Researcher: An arginine on a strand, with a cluster of acidic side chains nearby, marks this site on a type II toxin-antitoxin system HicB family antitoxin from Acidobacteriota. The binder is a nanobody.

The target sequence, possibly one domain of the protein: MKSEAVSLPVIAGVPLDCSFWLEDDGWSGVCERLSVIVRGGSFEDAKKNMEAALQDHIERVLCEHLGRSSQRIA

The starting nanobody: QVQLVESGGGLVQAGDSLRLSCAASGLTFSNYEFGWFRQAPGREREFVASIRRSGSPSYGTDSVKGRFAISRDNAKNTMYLQMNSLKPEDTAVYYCAARLRLSVNVWKVYWGQGTQVTVSS

Co-folded model of the target and the binder:
């Protein structure tokens, strides 16, 4: 019996609604669905920080689910 | 378990005042920032006010600034929103939020279940 083991990269998009507003000391944003708040010095900075925080959150959740049976990765 | 319980909402007439309370448990209150958000039907949740650990407040829009005042009482594990000169457009479900800092620019937020505020003319 012949078998092949390969790694397949998969990319998926998840649309997430966020709201941004200006406060006295800069911009803030919230993603209600994932319960994340960020701050930044400008709207673009807050948006960039939110994108990074959401990406990190999603990756962490996925790694936890996928890594539950894998104990060789430290 | 972090729990946030809002109270003080109700039906009032335009021009009236209300004070909302948010009682927090399952956390060390003085280590958290707190805030209020509101949501009218069919709209996204909107920032109203926040208060830092220091007691320093921040407000969302100019129409809220000057009419609403956020405060905290660390001894009672309670945050407040004093709402004066209420307008029909303030009608919403008001949510208490507790914010735990995860990094320099990122917080985890915990939500209460909300209290209804209805302002009729």
């Amino acid at each position: 019996m012949k078998s092949e083991a390969v790694s397949l990269p998969v990319i998926a998009g998840v649309p997430l609604d966020c709201s941004f507003w200006l406060e006295d000391d800069g911009w803030s944003g919230v993603c209600e669905r994932l319960s994340v708040i960020v701050r930044g010095g400008s709207f673009e900075d807050a948006k960039k920080n939110m994108e990074a925080a959401l990406q990190d959150h999603i990756e962490r959740v996925l790694c936890e689910h996928l890594g539950r049976s894998s104990q060789r990765i430290a | 378990q972090v729990q946030l319980v809002e109270s003080g909402g109700g039906l009032v007439q335009a021009g009236d005042s209300l004070r909302l309370s948010c009682a927090a448990s399952g956390l060390t209150f003085s280590n958290y920032e707190f805030g209020w958000f509101r949501q009218a039907p069919g709209r996204e949740r909107e920032f109203v006010a926040s208060i830092r650990r220091s007691g320093s407040p921040s407000y969302g829009t100019d129409s809220v600034k000057g009419r609403f005042a956020i405060s905290r009482d660390n001894a009672k594990n309670t945050m407040y929103l004093q709402m004066n000169s209420l307008k029909p457009e303030d009608t919403a479900v008001y949510y208490c939020a507790a914010r735990l800092r995860l990094s320099v620019n990122v917080w985890k937020v915990y939500w209460g279940q909300g209290t209804q505020v209805t302002v009729s003319s």

How do they meet?

Modeller: All the structures and binding effects here come from computation, not experiment. Numbering is sequential along each chain, with no antibody scheme.

That arginine is the target's Arg39. The binder's CDR3 runs along its strand, with Asn105, Trp107 and Val109 making backbone hydrogen bonds to target Arg39, Ile37 and Ser35, respectively. Binder Glu33 forms a salt bridge with Arg39, while binder Arg52 and Arg99 bring like charges near it. CDR2 meets the target's acidic stretch from Glu23 to Asp25. In the framework, Phe37 and Phe47 rest against target Trp21, and Arg45 pairs with target Glu32.

Researcher: What happens with P57A and N105R in the nanobody?

Modeller: The pair is predicted to impair binding severely. Binder Pro57 only grazes target Asp24, whereas Asn105 bonds to the backbone of target Arg39 and lies against that residue. The mutant has no reliable placement on the target. A new arginine beside Arg39 may be repelled, but losing the proline could also matter. The starting design remains the current lead.

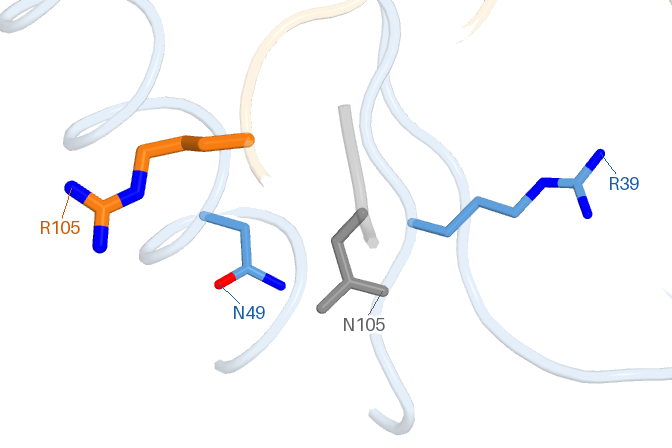
N105R near target Arg39 and Asn49, laid onto the earlier design's pose, with the old side chain gray, the new one orange and target residues blue. Here and below, any dashes link polar atoms that lie close in one sampled model; the text counts only contacts that most of the models share.

Researcher: And R52K with S58T, both in CDR2?

Modeller: This is computed to be highly unfavorable. In the current lead, Arg52 forms a salt bridge with target Asp25 and Ser58 hydrogen-bonds to target Glu23. The mutant's binding arrangement is uncertain. Charge and hydroxyl both survive, so geometry may be the issue: lysine lacks arginine's broad, flat head, and threonine adds a branch.

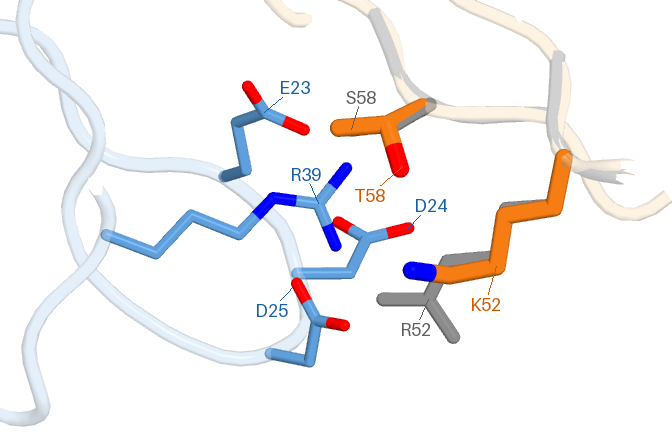
S58T and R52K overlaid on the earlier pose, with target Glu23, Asp24, Asp25 and Arg39.

Researcher: What about S30T in CDR1?

Modeller: It is predicted to be neutral. Neither serine nor threonine holds a contact with the target there, which fits an extra methyl mattering little. Elsewhere, binder Trp107 picks up contact with target Val38, but the mutation is not kept.

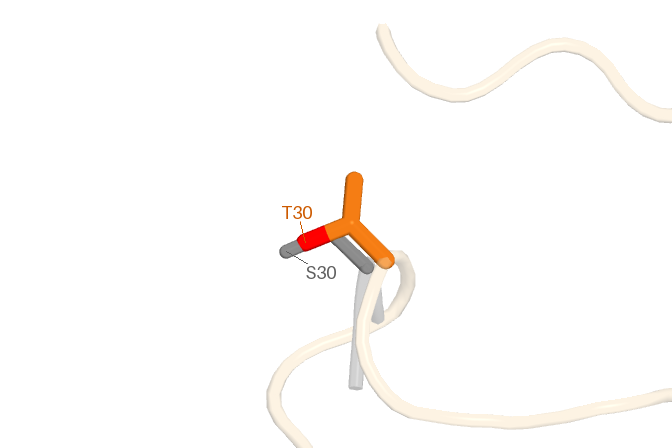
S30T, with no target residue close enough to draw.

Researcher: How does R52K fare alongside W107N?

Modeller: That mutant is predicted to be strongly deleterious. Besides altering the partner of target Asp25, it removes the large ring that covers target Ile37 and Arg39. No dependable complex emerges to show new contacts. Asparagine is probably too small and polar to replace that cover, though R52K also appears in the CDR2 pair and could account for the loss.

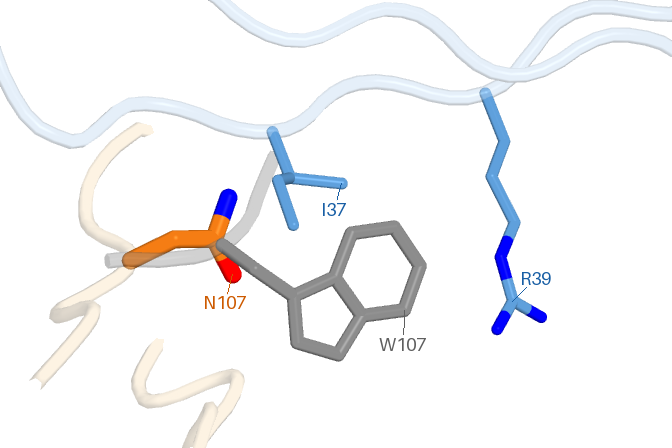
W107N superimposed on the earlier pose, beside target Ile37 and Arg39.

Researcher: What do N31D and R101Q do?

Modeller: Together they are predicted to improve binding, and this mutant becomes the current lead. Neither position, in CDR1 and CDR3 respectively, touches the target consistently before or after. Elsewhere, binder Asn105 gains contact with target Asn49, and binder Trp107 with target Val38, though the latter also appears with the neutral S30T. Both mutations make the binder less positive, which might ease its approach to target Arg39 or shift its loops. Neither can be credited alone.

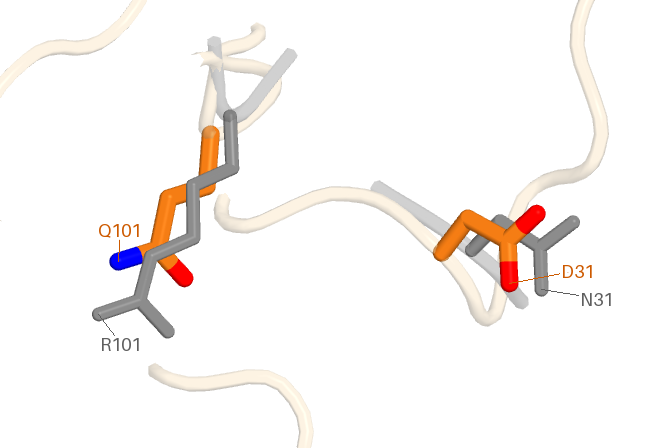
N31D and R101Q, with no target residue within drawing range.

Researcher: On that background, what does S58R do?

Modeller: It is predicted to be harmful, so serine stays. Binder Ser58 sits against target Glu23 and hydrogen-bonds to it. Arginine instead reaches target Asp25 for a salt bridge, and ends up against the like-charged Arg39. Binder Tyr59 gains a backbone hydrogen bond to target Asp24, and binder Arg52 is no longer close to Arg39, but binder Ser50 and Arg52 both lose their bonds to Glu23. The new contacts seem a poor trade for the network around that glutamate.

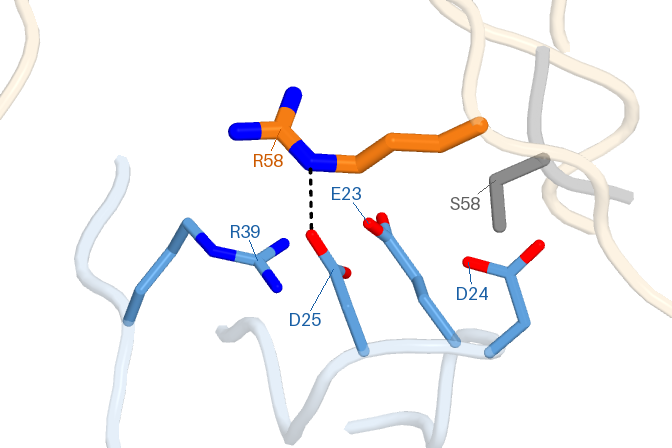
S58R among target Glu23, Asp24, Asp25 and Arg39.

Researcher: And S58N combined with V109I?

Modeller: The combination is computed to be very unfavorable. Binder Ser58 supplies a hydroxyl to target Glu23, and binder Val109 fits against target Ser35 and Ile37 within the paired strands. The mutant cannot be placed with confidence. Both replacements are somewhat larger, so crowding at either spot is plausible.

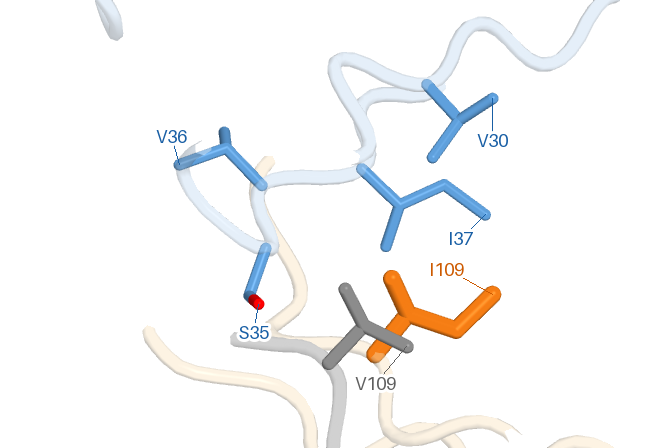
V109I with target Val30, Ser35, Val36 and Ile37.

Researcher: What about the CDR3 neighbors N105R and V106Y?

Modeller: They are predicted to impair binding greatly. In the current lead, Asn105 and Val106 touch Asn49 and Ala53 on the target's helix, and Asn105 also holds the backbone of target Arg39. Where the mutant would sit is unclear. Two bulky side chains may not fit between strand and helix, and the arginine again adds positive charge near Arg39.

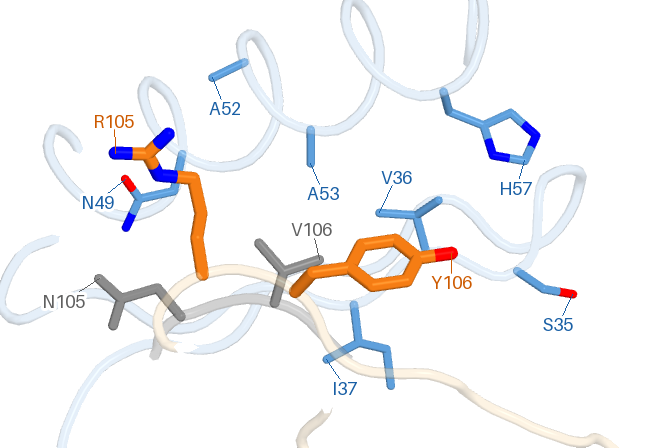
V106Y and N105R with target Ser35, Val36, Ile37, Asn49, Ala52, Ala53 and His57.

Researcher: How does K108Q come out?

Modeller: It is predicted to be harmless, with no gain, so the current lead stands. Binder Lys108 leans on target Ser35, and glutamine only brushes it. The lysine's charge appears dispensable, at least when another long polar side chain takes its place.

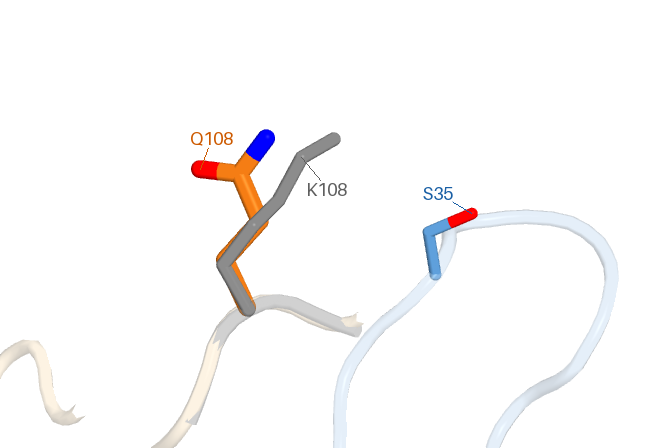
K108Q next to target Ser35.

Researcher: And T28I with V104E?

Modeller: This pair is predicted to be beneficial, and both mutations join the current lead. Position 28 in CDR1 and position 104 in CDR3 have no lasting target contact in either form, so the contacts don't explain the gain. An effect on loop shape or overall charge is possible, with no way to separate the two mutations.

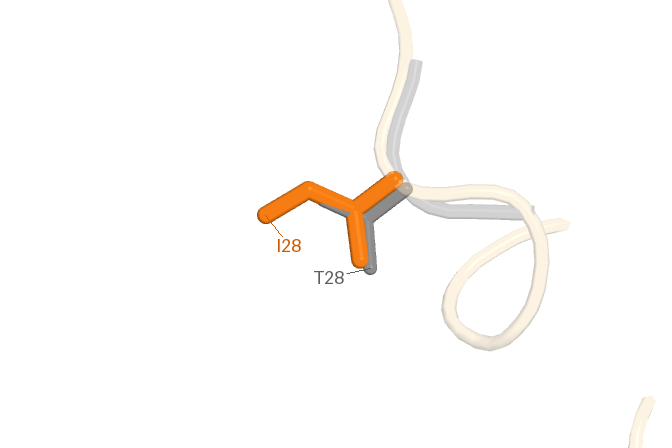
T28I, with no target residue near enough to show.

Researcher: What does K108L do from there?

Modeller: It is predicted to be very harmful, and lysine is retained. In the current lead Lys108 only skims target Ser35. Leucine settles against it, and binder Arg99 gains a salt bridge with target Glu23. Those apparent gains do not account for the outcome. Since glutamine is tolerated in the previous background, leucine's branched, hydrophobic side chain is a likelier cause than the lost charge.

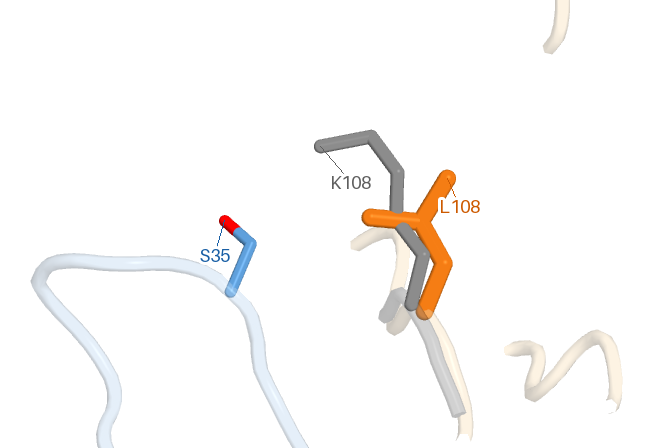
K108L beside target Ser35.

Researcher: What about S58A and N105G?

Modeller: The mutant is computed to be strongly unfavorable, and its bound arrangement is unresolved. Alanine lacks the hydroxyl that bonds to target Glu23. Glycine could in principle keep the backbone bond to target Arg39, but it has no side chain to lay against target Asn49 and may loosen the binder's strand. Either loss could be responsible.

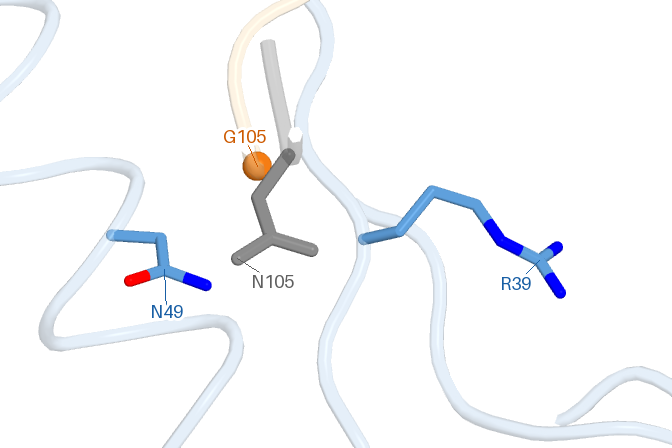
N105G with target Arg39 and Asn49.

Researcher: How do W107F and V109D fare in CDR3?

Modeller: Together they are predicted to be highly harmful. In the current lead, Trp107 covers target Ile37, Val38 and Arg39, and Val109 rests on target Ser35, Val36 and Ile37, while both bond to that strand's backbone. The mutant's position on the target is in doubt. Phenylalanine offers a smaller ring, and aspartate would put a charge against largely nonpolar neighbors, so either might unsettle the strand pairing.

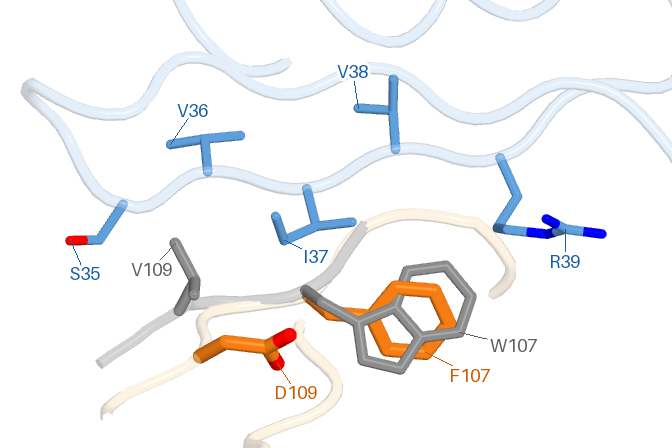
W107F and V109D along target Ser35, Val36, Ile37, Val38 and Arg39.

Researcher: And S58L with N105S?

Modeller: These are predicted to be severely deleterious, with no trustworthy complex to inspect. Leucine puts hydrocarbon where serine meets the carboxylate of target Glu23. Serine at binder position 105 stays polar but may be too short to reach target Asn49.

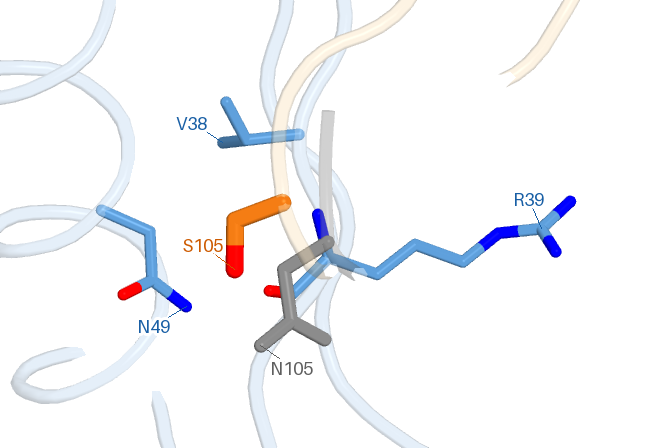
N105S laid onto the earlier pose, near target Val38, Arg39 and Asn49.

Researcher: What if S58L comes with E33D?

Modeller: That is predicted to impair binding sharply, leaving the current lead unchanged. Glu33 in CDR1 forms the salt bridge with target Arg39, and aspartate offers the same charge with less reach. The mutant's contacts cannot be assigned reliably, however, and S58L again removes the hydroxyl for target Glu23, so the cost of E33D itself is unknown.

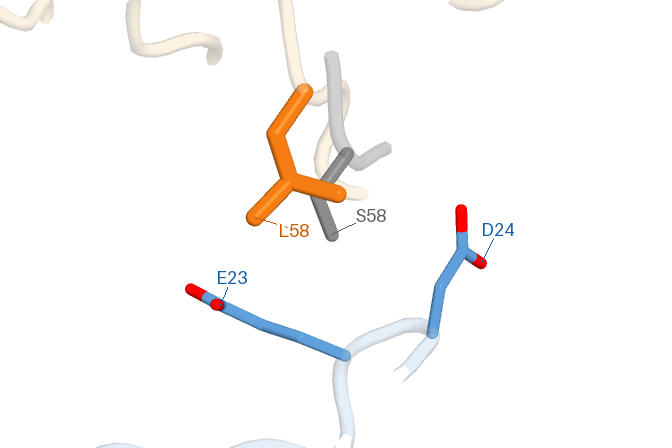
S58L beside target Glu23 and Asp24.

Researcher: What does R99M do in CDR3?

Modeller: It is predicted to be helpful and is carried forward. Binder Arg99 lies against target Ile37 with its positive charge close to target Arg39. Methionine keeps the Ile37 contact without that charge. A long, flexible, nonpolar side chain probably suits the isoleucine while relieving repulsion, and here the gain belongs to a single mutation.

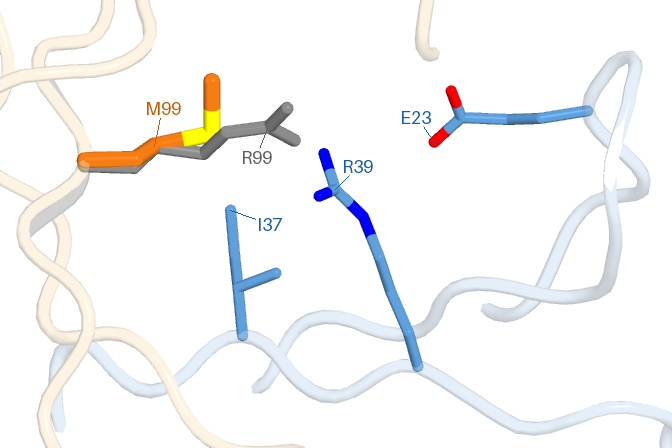
R99M with target Glu23, Ile37 and Arg39.

Researcher: Which design is best overall?

Modeller: The one carrying T28I, N31D, R99M, R101Q and V104E. Together these are predicted to improve binding greatly over the start, and the interface is modelled with confidence.

Its sequence: QVQLVESGGGLVQAGDSLRLSCAASGLIFSDYEFGWFRQAPGREREFVASIRRSGSPSYGTDSVKGRFAISRDNAKNTMYLQMNSLKPEDTAVYYCAAMLQLSENVWKVYWGQGTQVTVSS

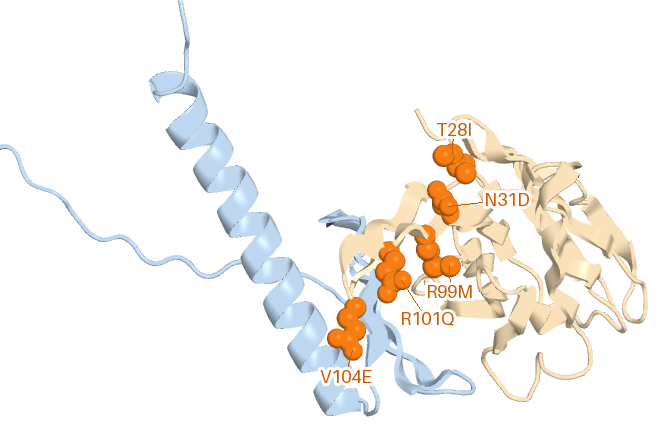
The whole final complex, with the target pale blue, the binder pale orange and side chains that differ from the start as orange spheres.

Researcher: What does this target want from a binder?

Modeller: The predictions favor a CDR3 that pairs with the target strand from Ser35 to Arg39, using a compact polar Asn105, small hydrophobic Val106 and Val109, and a broad aromatic Trp107. Beside target Ile37, they prefer uncharged methionine to arginine at binder position 99. They also favor keeping binder Glu33 opposite target Arg39, and the binder's Ser50 and Ser58 hydroxyls and Arg52 charge at the acidic stretch. Much of this rests on paired mutations, and the framework contacts with target Trp21 and Glu32 persist without being varied.

The predictions argue against positive charge added near target Arg39, bulk at binder position 58, and leucine at 108. Even conservative swaps at the core appear in mutants with large predicted losses. The computed gains come from removing a like charge while keeping its hydrophobic contact, and from mutation pairs outside the direct interface that leave the binder less positive.